Engineer: The target is a stress-responsive alpha/beta-barrel domain protein of the Dabb family, from bacteria.
Target sequence: MIAHIVLFTLKESTPEGIEKAKQLLLSMDGKVEMLRQLEVGVDVIRSPRSADIALYTRFDSLEDLQAYQVHPYHADTVAAYMRSVCSSVVAADYHC
Starting binder, the first working design: GPKPEHYSKEEMRRAARELMREVRERLRNYPRLFRRFEREFEKFFRRELRKGNLGGNDNEVMQVFDKLFKRLRKKFPKEVLREARIVVARRFGW

Predicted structure:
Amino acid sequence: MIAHIVLFTLKESTPEGIEKAKQLLLSMDGKVEMLRQLEVGVDVIRSPRSADIALYTRFDSLEDLQAYQVHPYHADTVAAYMRSVCSSVVAADYHC
Amino acid sequence: GPKPEHYSKEEMRRAARELMREVRERLRNYPRLFRRFEREFEKFFRRELRKGNLGGNDNEVMQVFDKLFKRLRKKFPKEVLREARIVVARRFGW
């Protein structure tokens, strides 16, 4: 099993922008079939080193993670939007 | 590994060559379609590099390549674009 974690920082970190991004990320539930787990959290510390949003996902394999990256709903809707509103996106992937 | 905060033109040219090598391997059973994709990719890449649009971070670079895949969506079989997009997304996407 693979854990895929993504930390997002928005260009403009307004409460409204953060909430919209959170809801879009959550909308993958039930639409992206290889997702085994989906959690979206909003940072509560708000330090200079904090990201705005954390995405936690799980997949059965690296192959499924790869299919996720190019899944039409993820690639064309969710990731495209997030790239347009984020100043930073960083990820970590590990076996679990 | 560590990724650059932003890409130079030379770094992007090297990345583009590596991407096309990987796409060629994934499309080894469809060499004519690979050559068609490669021509479209090179034309797009040269234009965006000249405009200075490929000098950002991974997120910004991937945003530029998203435009390529949107443009090509109806010009290539979905399976071909999927294979090419896997290569690009592995390098710059999430």
The structures are modelled, and every effect discussed here is computed from interface scores rather than measured in an experiment. Trial 1 makes two substitutions, Arg26Gly in the binder's helix 1 and Gln63Arg in helix 3. What did the old residues touch, and what happens?

Analyst: Arg26 only grazes the target's Gln66, while Gln63 packs against the target's Arg83. The predicted effect of the pair is negative, so the working design stays as it was. The model gives no reliable placement for the new side chains. One likely problem is charge, since Gln63Arg brings a second positive group towards the target's Arg83.

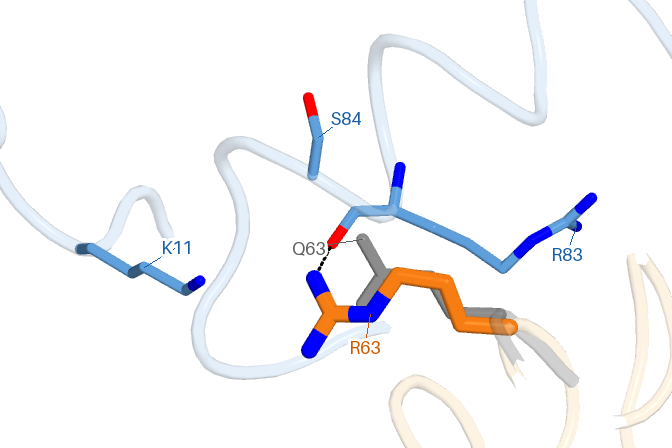
Gln63Arg in close-up, with the old side chain in gray, the new one in orange and the target's Lys11, Arg83 and Ser84 in blue. The close-ups each come from a single predicted structure, whose polar contacts are dashed; a bond that most other predictions lack is treated as absent in the text.

Engineer: Trial 2 combines Arg26Phe, Asn57Asp and Arg85Trp. Position 57 is in a loop and 85 is in helix 4.

Analyst: Asn57's side chain hydrogen-bonds to the backbone of the target's Ser87. Arg85 packs on the target's Val70 and forms a salt bridge with its Asp76. Arg26 has only its slight contact with Gln66. The trio scores far below the working design, which is kept, and its modelled pose is too uncertain to show new contacts. Asp57 may contribute, because it swaps a neutral amide for a charged acid where a backbone hydrogen bond is needed.

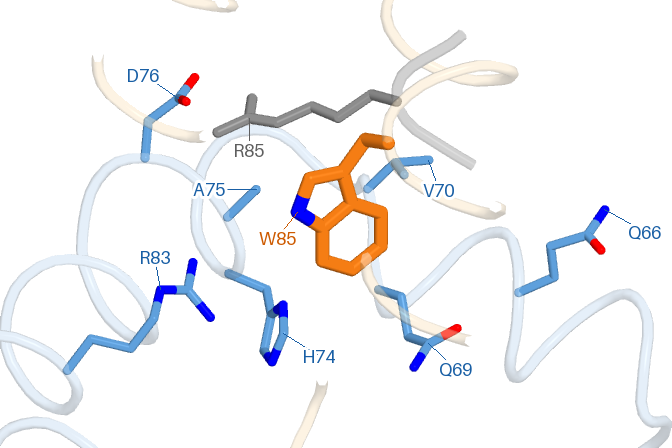
Arg85Trp laid onto the earlier design's pose, with the target's Gln66, Gln69, Val70, His74, Ala75, Asp76 and Arg83.

Engineer: In trial 3, helix 4 takes Arg82Pro and Arg85Glu.

Analyst: Both arginines pack on the target's Val70, and Arg85 also pairs with Asp76. Together the substitutions are predicted to impair binding severely, and neither is carried forward. No trustworthy interface is predicted. Glu85 would set a negative charge near the target's Asp76, where repulsion is the plausible result.

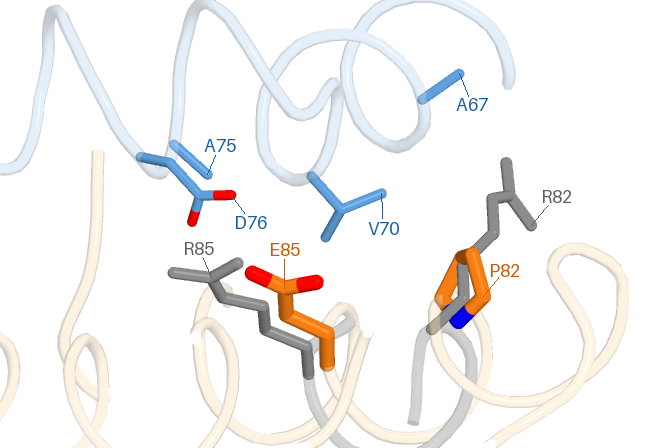
Arg82Pro and Arg85Glu beside the target's Ala67, Val70, Ala75 and Asp76.

Engineer: Trial 4 has Ala15Leu in helix 1, with Arg82Tyr and Arg85Lys in helix 4.

Analyst: Ala15 has no steady contact with the target, and the two arginines have the roles just described. This set scores below the working design, so it is dropped. Tyr82 and Lys85 still pack on Val70, but the salt bridge to Asp76 is gone, and the binder's Asn59 no longer packs on the target's Val89. There are gains too: Gln63 hydrogen-bonds to the backbone of Arg83, while Trp94 packs on Leu25 and makes a backbone hydrogen bond to His74. With losses and gains mixed, the contacts don't settle the cause.

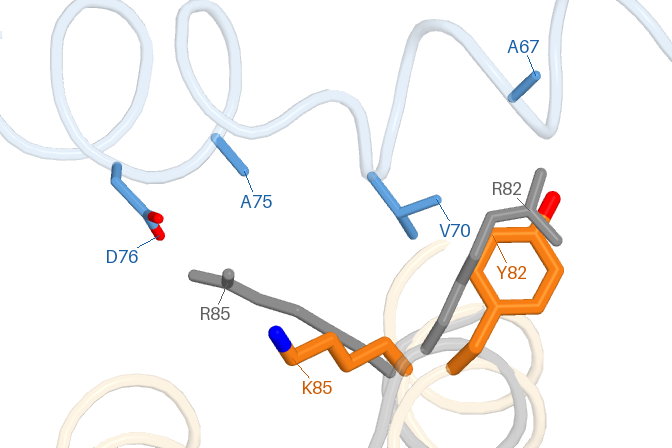
Arg82Tyr and Arg85Lys near the target's Ala67, Val70, Ala75 and Asp76.

Engineer: Trial 5 pairs Asn57His with Met62Gly, in helix 3.

Analyst: Asn57 holds the backbone of Ser87, and Met62 packs on the target's Arg83. The predicted effect is negative, and the working design is unchanged. The new contacts can't be read with confidence. Gly62 has no side chain left to cover Arg83, which may be part of the cost.

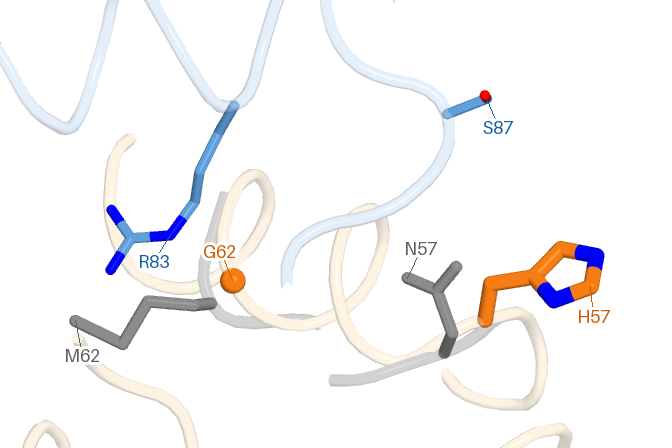
Asn57His and Met62Gly, with the target's Arg83 and Ser87.

Engineer: Trial 6 brings Asn59Thr in helix 3, Arg82Lys in helix 4 and Gly93Asp in the loop near the end of the chain.

Analyst: Asn59 does a lot: its side chain hydrogen-bonds to the backbone of the target's Arg83 and Cys86, and it packs on Arg83 and Val89. Arg82 lies on Val70, and Gly93 has slight contact with Gln69 and Arg83. The three together score far below the working design and are rejected. The predicted pose is unreliable. Thr59 is smaller and lacks the amide, so it probably can't replace all that Asn59 does.

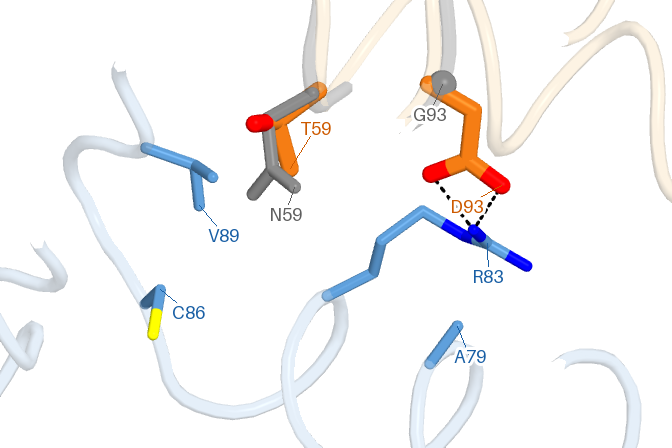
Asn59Thr and Gly93Asp, with the target's Ala79, Arg83, Cys86 and Val89.

Engineer: Trial 7 is Arg26Trp, Asp66Lys and Arg82Val.

Analyst: Asp66, in helix 3, forms a salt bridge with the target's Arg83. Arg82 covers Val70, and Arg26 brushes Gln66. This combination is predicted to impair binding by a wide margin, leaving the working design in place. No dependable contacts emerge. Lys66 would turn an attraction to Arg83 into a repulsion, a likely contributor.

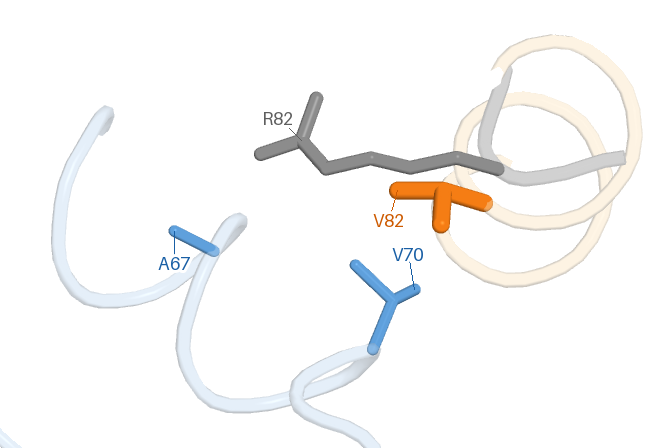
Arg82Val laid onto the earlier design's pose, with the target's Ala67 and Val70.

Engineer: Trial 8 trims two large residues, Ile86Val in helix 4 and Trp94Leu at the chain's end.

Analyst: Ile86 packs on the target's Gln66 and Val70. Trp94 fills a broad patch made by Val6, Phe8, Leu55, His74, Ala79, Met82 and Val89, and its backbone hydrogen-bonds to His4. The pair scores far below the working design, which carries on unaltered. The model isn't sure of the new interface. Leu94 is smaller and not aromatic, so it probably covers less of that patch.

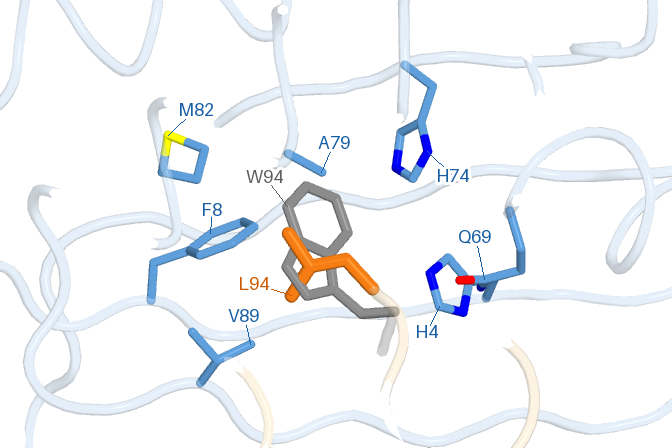
Trp94Leu, with the target's His4, Phe8, Gln69, His74, Ala79, Met82 and Val89.

Engineer: Trial 9 makes Arg85Met and Ala89Asn, both in helix 4.

Analyst: Arg85 packs on Val70 and pairs with Asp76, while Ala89 only skims Gln69 and Val70. The predicted effect is strongly positive, and both substitutions enter the working design. Met85 keeps the packing on Val70, Asn89 now packs on Gln69, and the binder's Arg73 takes up a salt bridge with Asp76. Nonpolar Met plausibly suits nonpolar Val70, though the trial can't divide the credit between the two changes.

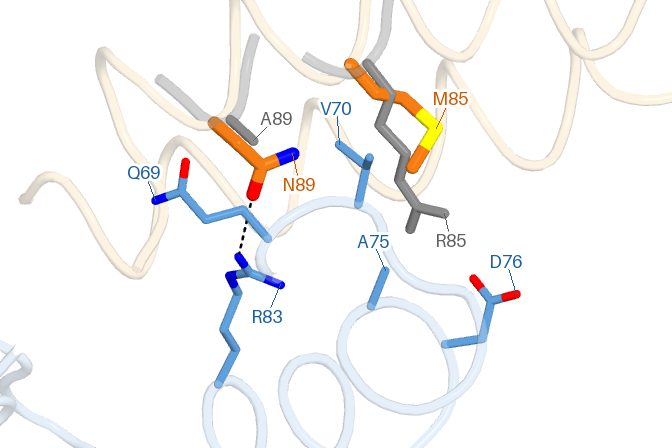
Arg85Met and Ala89Asn, with the target's Gln69, Val70, Ala75, Asp76 and Arg83.

Engineer: Trial 10 starts from that design and applies Arg82Lys, Met85Lys and Asn89Val.

Analyst: Arg82 and Met85 both pack on Val70, and Asn89 on Gln69. The set scores below the working design, so Met85 and Asn89 remain. All three packing contacts survive, and Lys85 gains a salt bridge with Asp76 as Arg73 loses its own. The listed contacts look nearly equivalent and don't explain the drop.

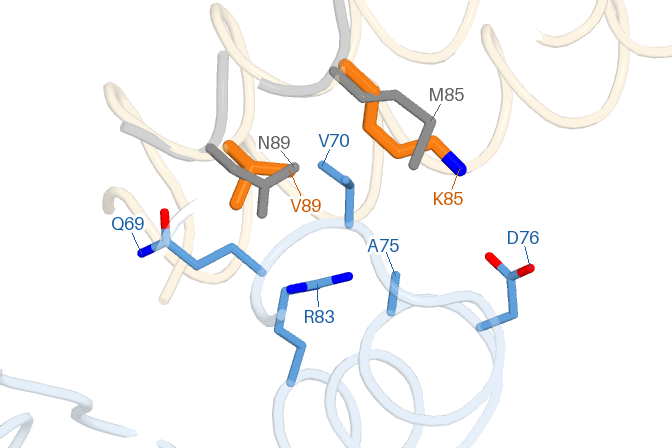
Met85Lys and Asn89Val, with the target's Gln69, Val70, Ala75, Asp76 and Arg83.

Engineer: Trial 11 is Glu11Asp, in helix 1, with Arg82Tyr.

Analyst: Glu11 has no steady target contact, and Arg82 packs on Val70. Binding is predicted to be impaired, and neither change is kept. Asp11 still touches nothing steadily, and Tyr82 loses Val70, although the binder's Arg90 gains a hydrogen bond to Gln66. The lost packing at 82 is the likelier cause, since Glu11Asp keeps the same charge away from the contacts.

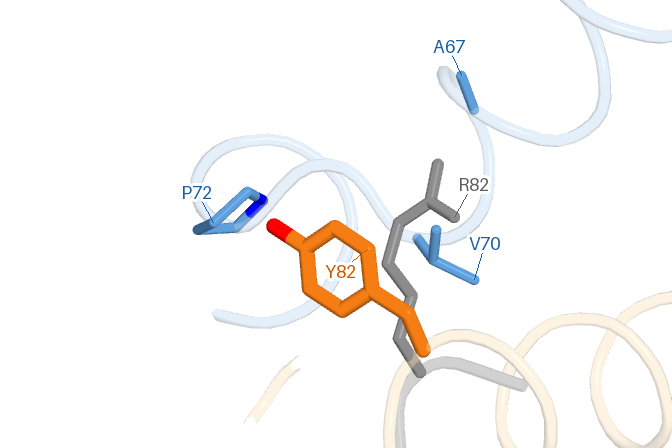
Arg82Tyr, with the target's Ala67, Val70 and Pro72.

Engineer: Trial 12 combines Arg26His, Met85Ala and Asn89His.

Analyst: Arg26 touches Gln66 slightly, Met85 packs on Val70 and Asn89 on Gln69. The trio scores far below the working design, which stands. His26 has no steady contact, Ala85 scarcely reaches Val70, and His89 packs on Val70 instead of Gln69. Ala is nonpolar like Met but much shorter, so size probably matters at 85.

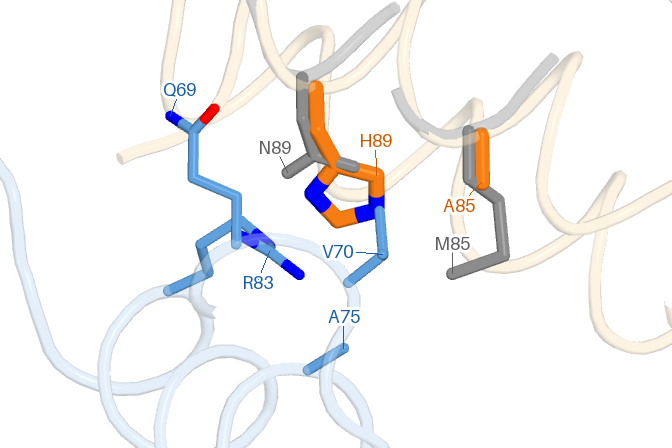
Met85Ala and Asn89His, with the target's Gln69, Val70, Ala75 and Arg83.

Engineer: Trial 13 has Leu33Asp in helix 2, with Val88Phe and Arg90Ala in helix 4.

Analyst: Leu33 and Val88 have no steady contact with the target, and Arg90 only grazes Gln66 and Gln69. The predicted effect is positive, and all three substitutions join the working design. Asp33 and Phe88 still make no steady contact, while Ala90 lightly touches Gln69 alone. The contacts don't account for the gain, and nothing shows which change earns it.

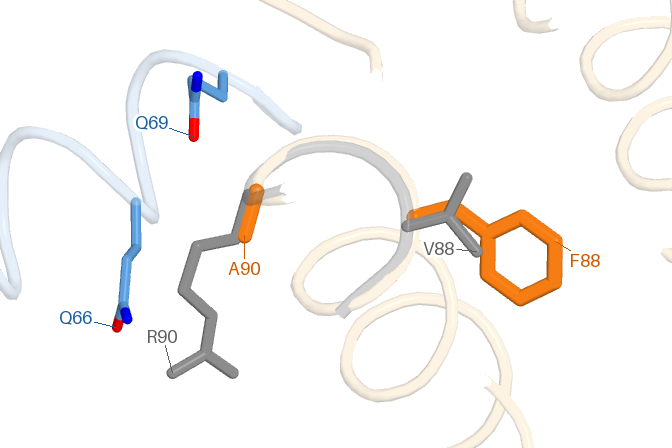
Val88Phe and Arg90Ala, with the target's Gln66 and Gln69.

Engineer: Trial 14 applies Asn57Asp, Met85Gln and Asn89Gly to that updated design.

Analyst: Asn57 holds Ser87's backbone, Met85 covers Val70 and Asn89 packs on Gln69. Together the changes are predicted to impair binding severely, and the working design keeps its residues. The new pose is too doubtful to interpret. Gly89 leaves no side chain to meet Gln69, one possible loss among three.

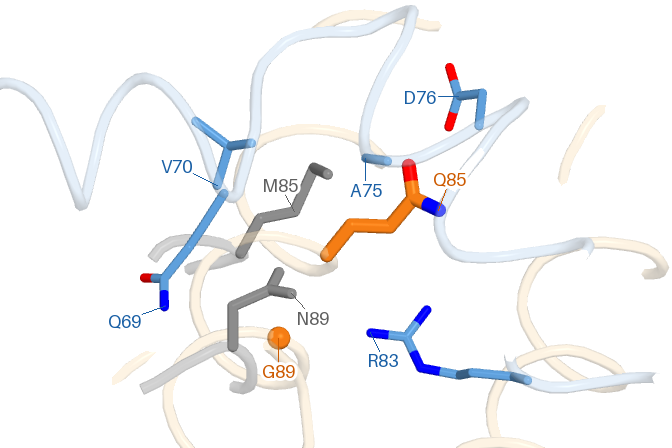
Met85Gln and Asn89Gly, with the target's Gln69, Val70, Ala75, Asp76 and Arg83.

Engineer: Trial 15 is Asn57Ser, Asp66Tyr and Arg82Leu.

Analyst: These replace the hydrogen bond to Ser87's backbone, the salt bridge with Arg83 and the packing on Val70. The result scores far below the working design, and none of the three is adopted. No clear interface is predicted. Tyr66 lacks the negative charge that pairs with Arg83, a probable part of the loss.

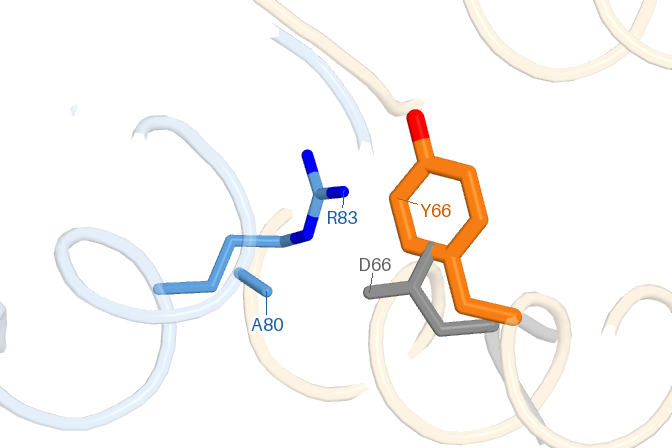
Asp66Tyr laid onto the earlier design's pose, with the target's Ala80 and Arg83.

Engineer: Trial 16 changes helix 3 alone, with Asn59Gln and Asp66Asn.

Analyst: Asn59 bonds to the backbone of Arg83 and Cys86 and packs on Arg83 and Val89, while Asp66 pairs with Arg83. The predicted effect is strongly negative, so both originals stay. Again the new contacts are uncertain. Asn66 is close to Asp in size but uncharged, which suggests the charge itself matters.

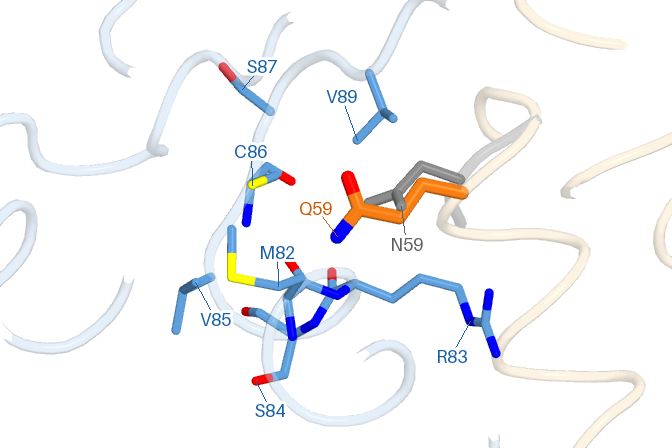
Asn59Gln laid onto the earlier design's pose, with the target's Met82, Arg83, Ser84, Val85, Cys86, Ser87 and Val89.

Engineer: Which design is best overall, and what does this target want from a binder?

Analyst: The best is the design from trial 13, carrying Arg85Met, Ala89Asn, Leu33Asp, Val88Phe and Arg90Ala. It is predicted to bind far better than the start, though whether it truly binds is unknown.
Final binder: GPKPEHYSKEEMRRAARELMREVRERLRNYPRDFRRFEREFEKFFRRELRKGNLGGNDNEVMQVFDKLFKRLRKKFPKEVLREAMIVFNARFGW

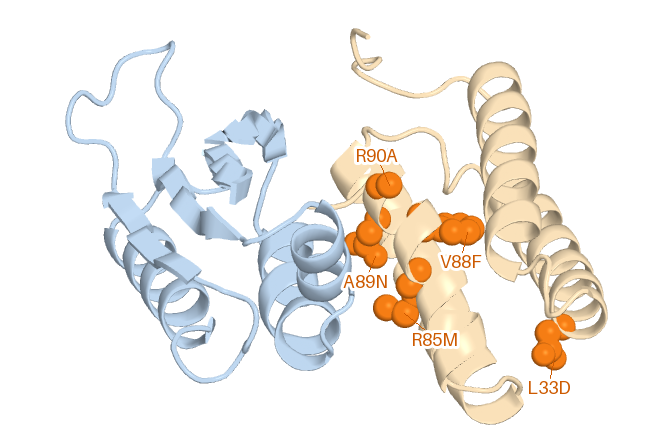
The whole final complex, with the target in pale blue, the binder in pale orange and the side chains that differ from the start as orange spheres.

Analyst: The predictions favor a large aromatic residue at 94, where Trp fills the target's nonpolar patch. They favor Asn at 57 and 59, whose side chains hold the target's backbone around Arg83, Cys86 and Ser87; every replacement tried there came in a losing set. Position 66 seems to need a negative charge facing the target's Arg83, and Met62 adds packing on that same residue. Along helix 4, Ile86 and a long nonpolar residue at 85 suit Val70, while Asn89 suits Gln69. Arg82 also belongs beside Val70, as each set that replaced it scored lower.

What to avoid is extra positive charge facing Arg83, negative charge near Asp76, and small residues where packing is needed. Most substitutions were tried in groups, so these are leanings, not proofs of what each residue does alone.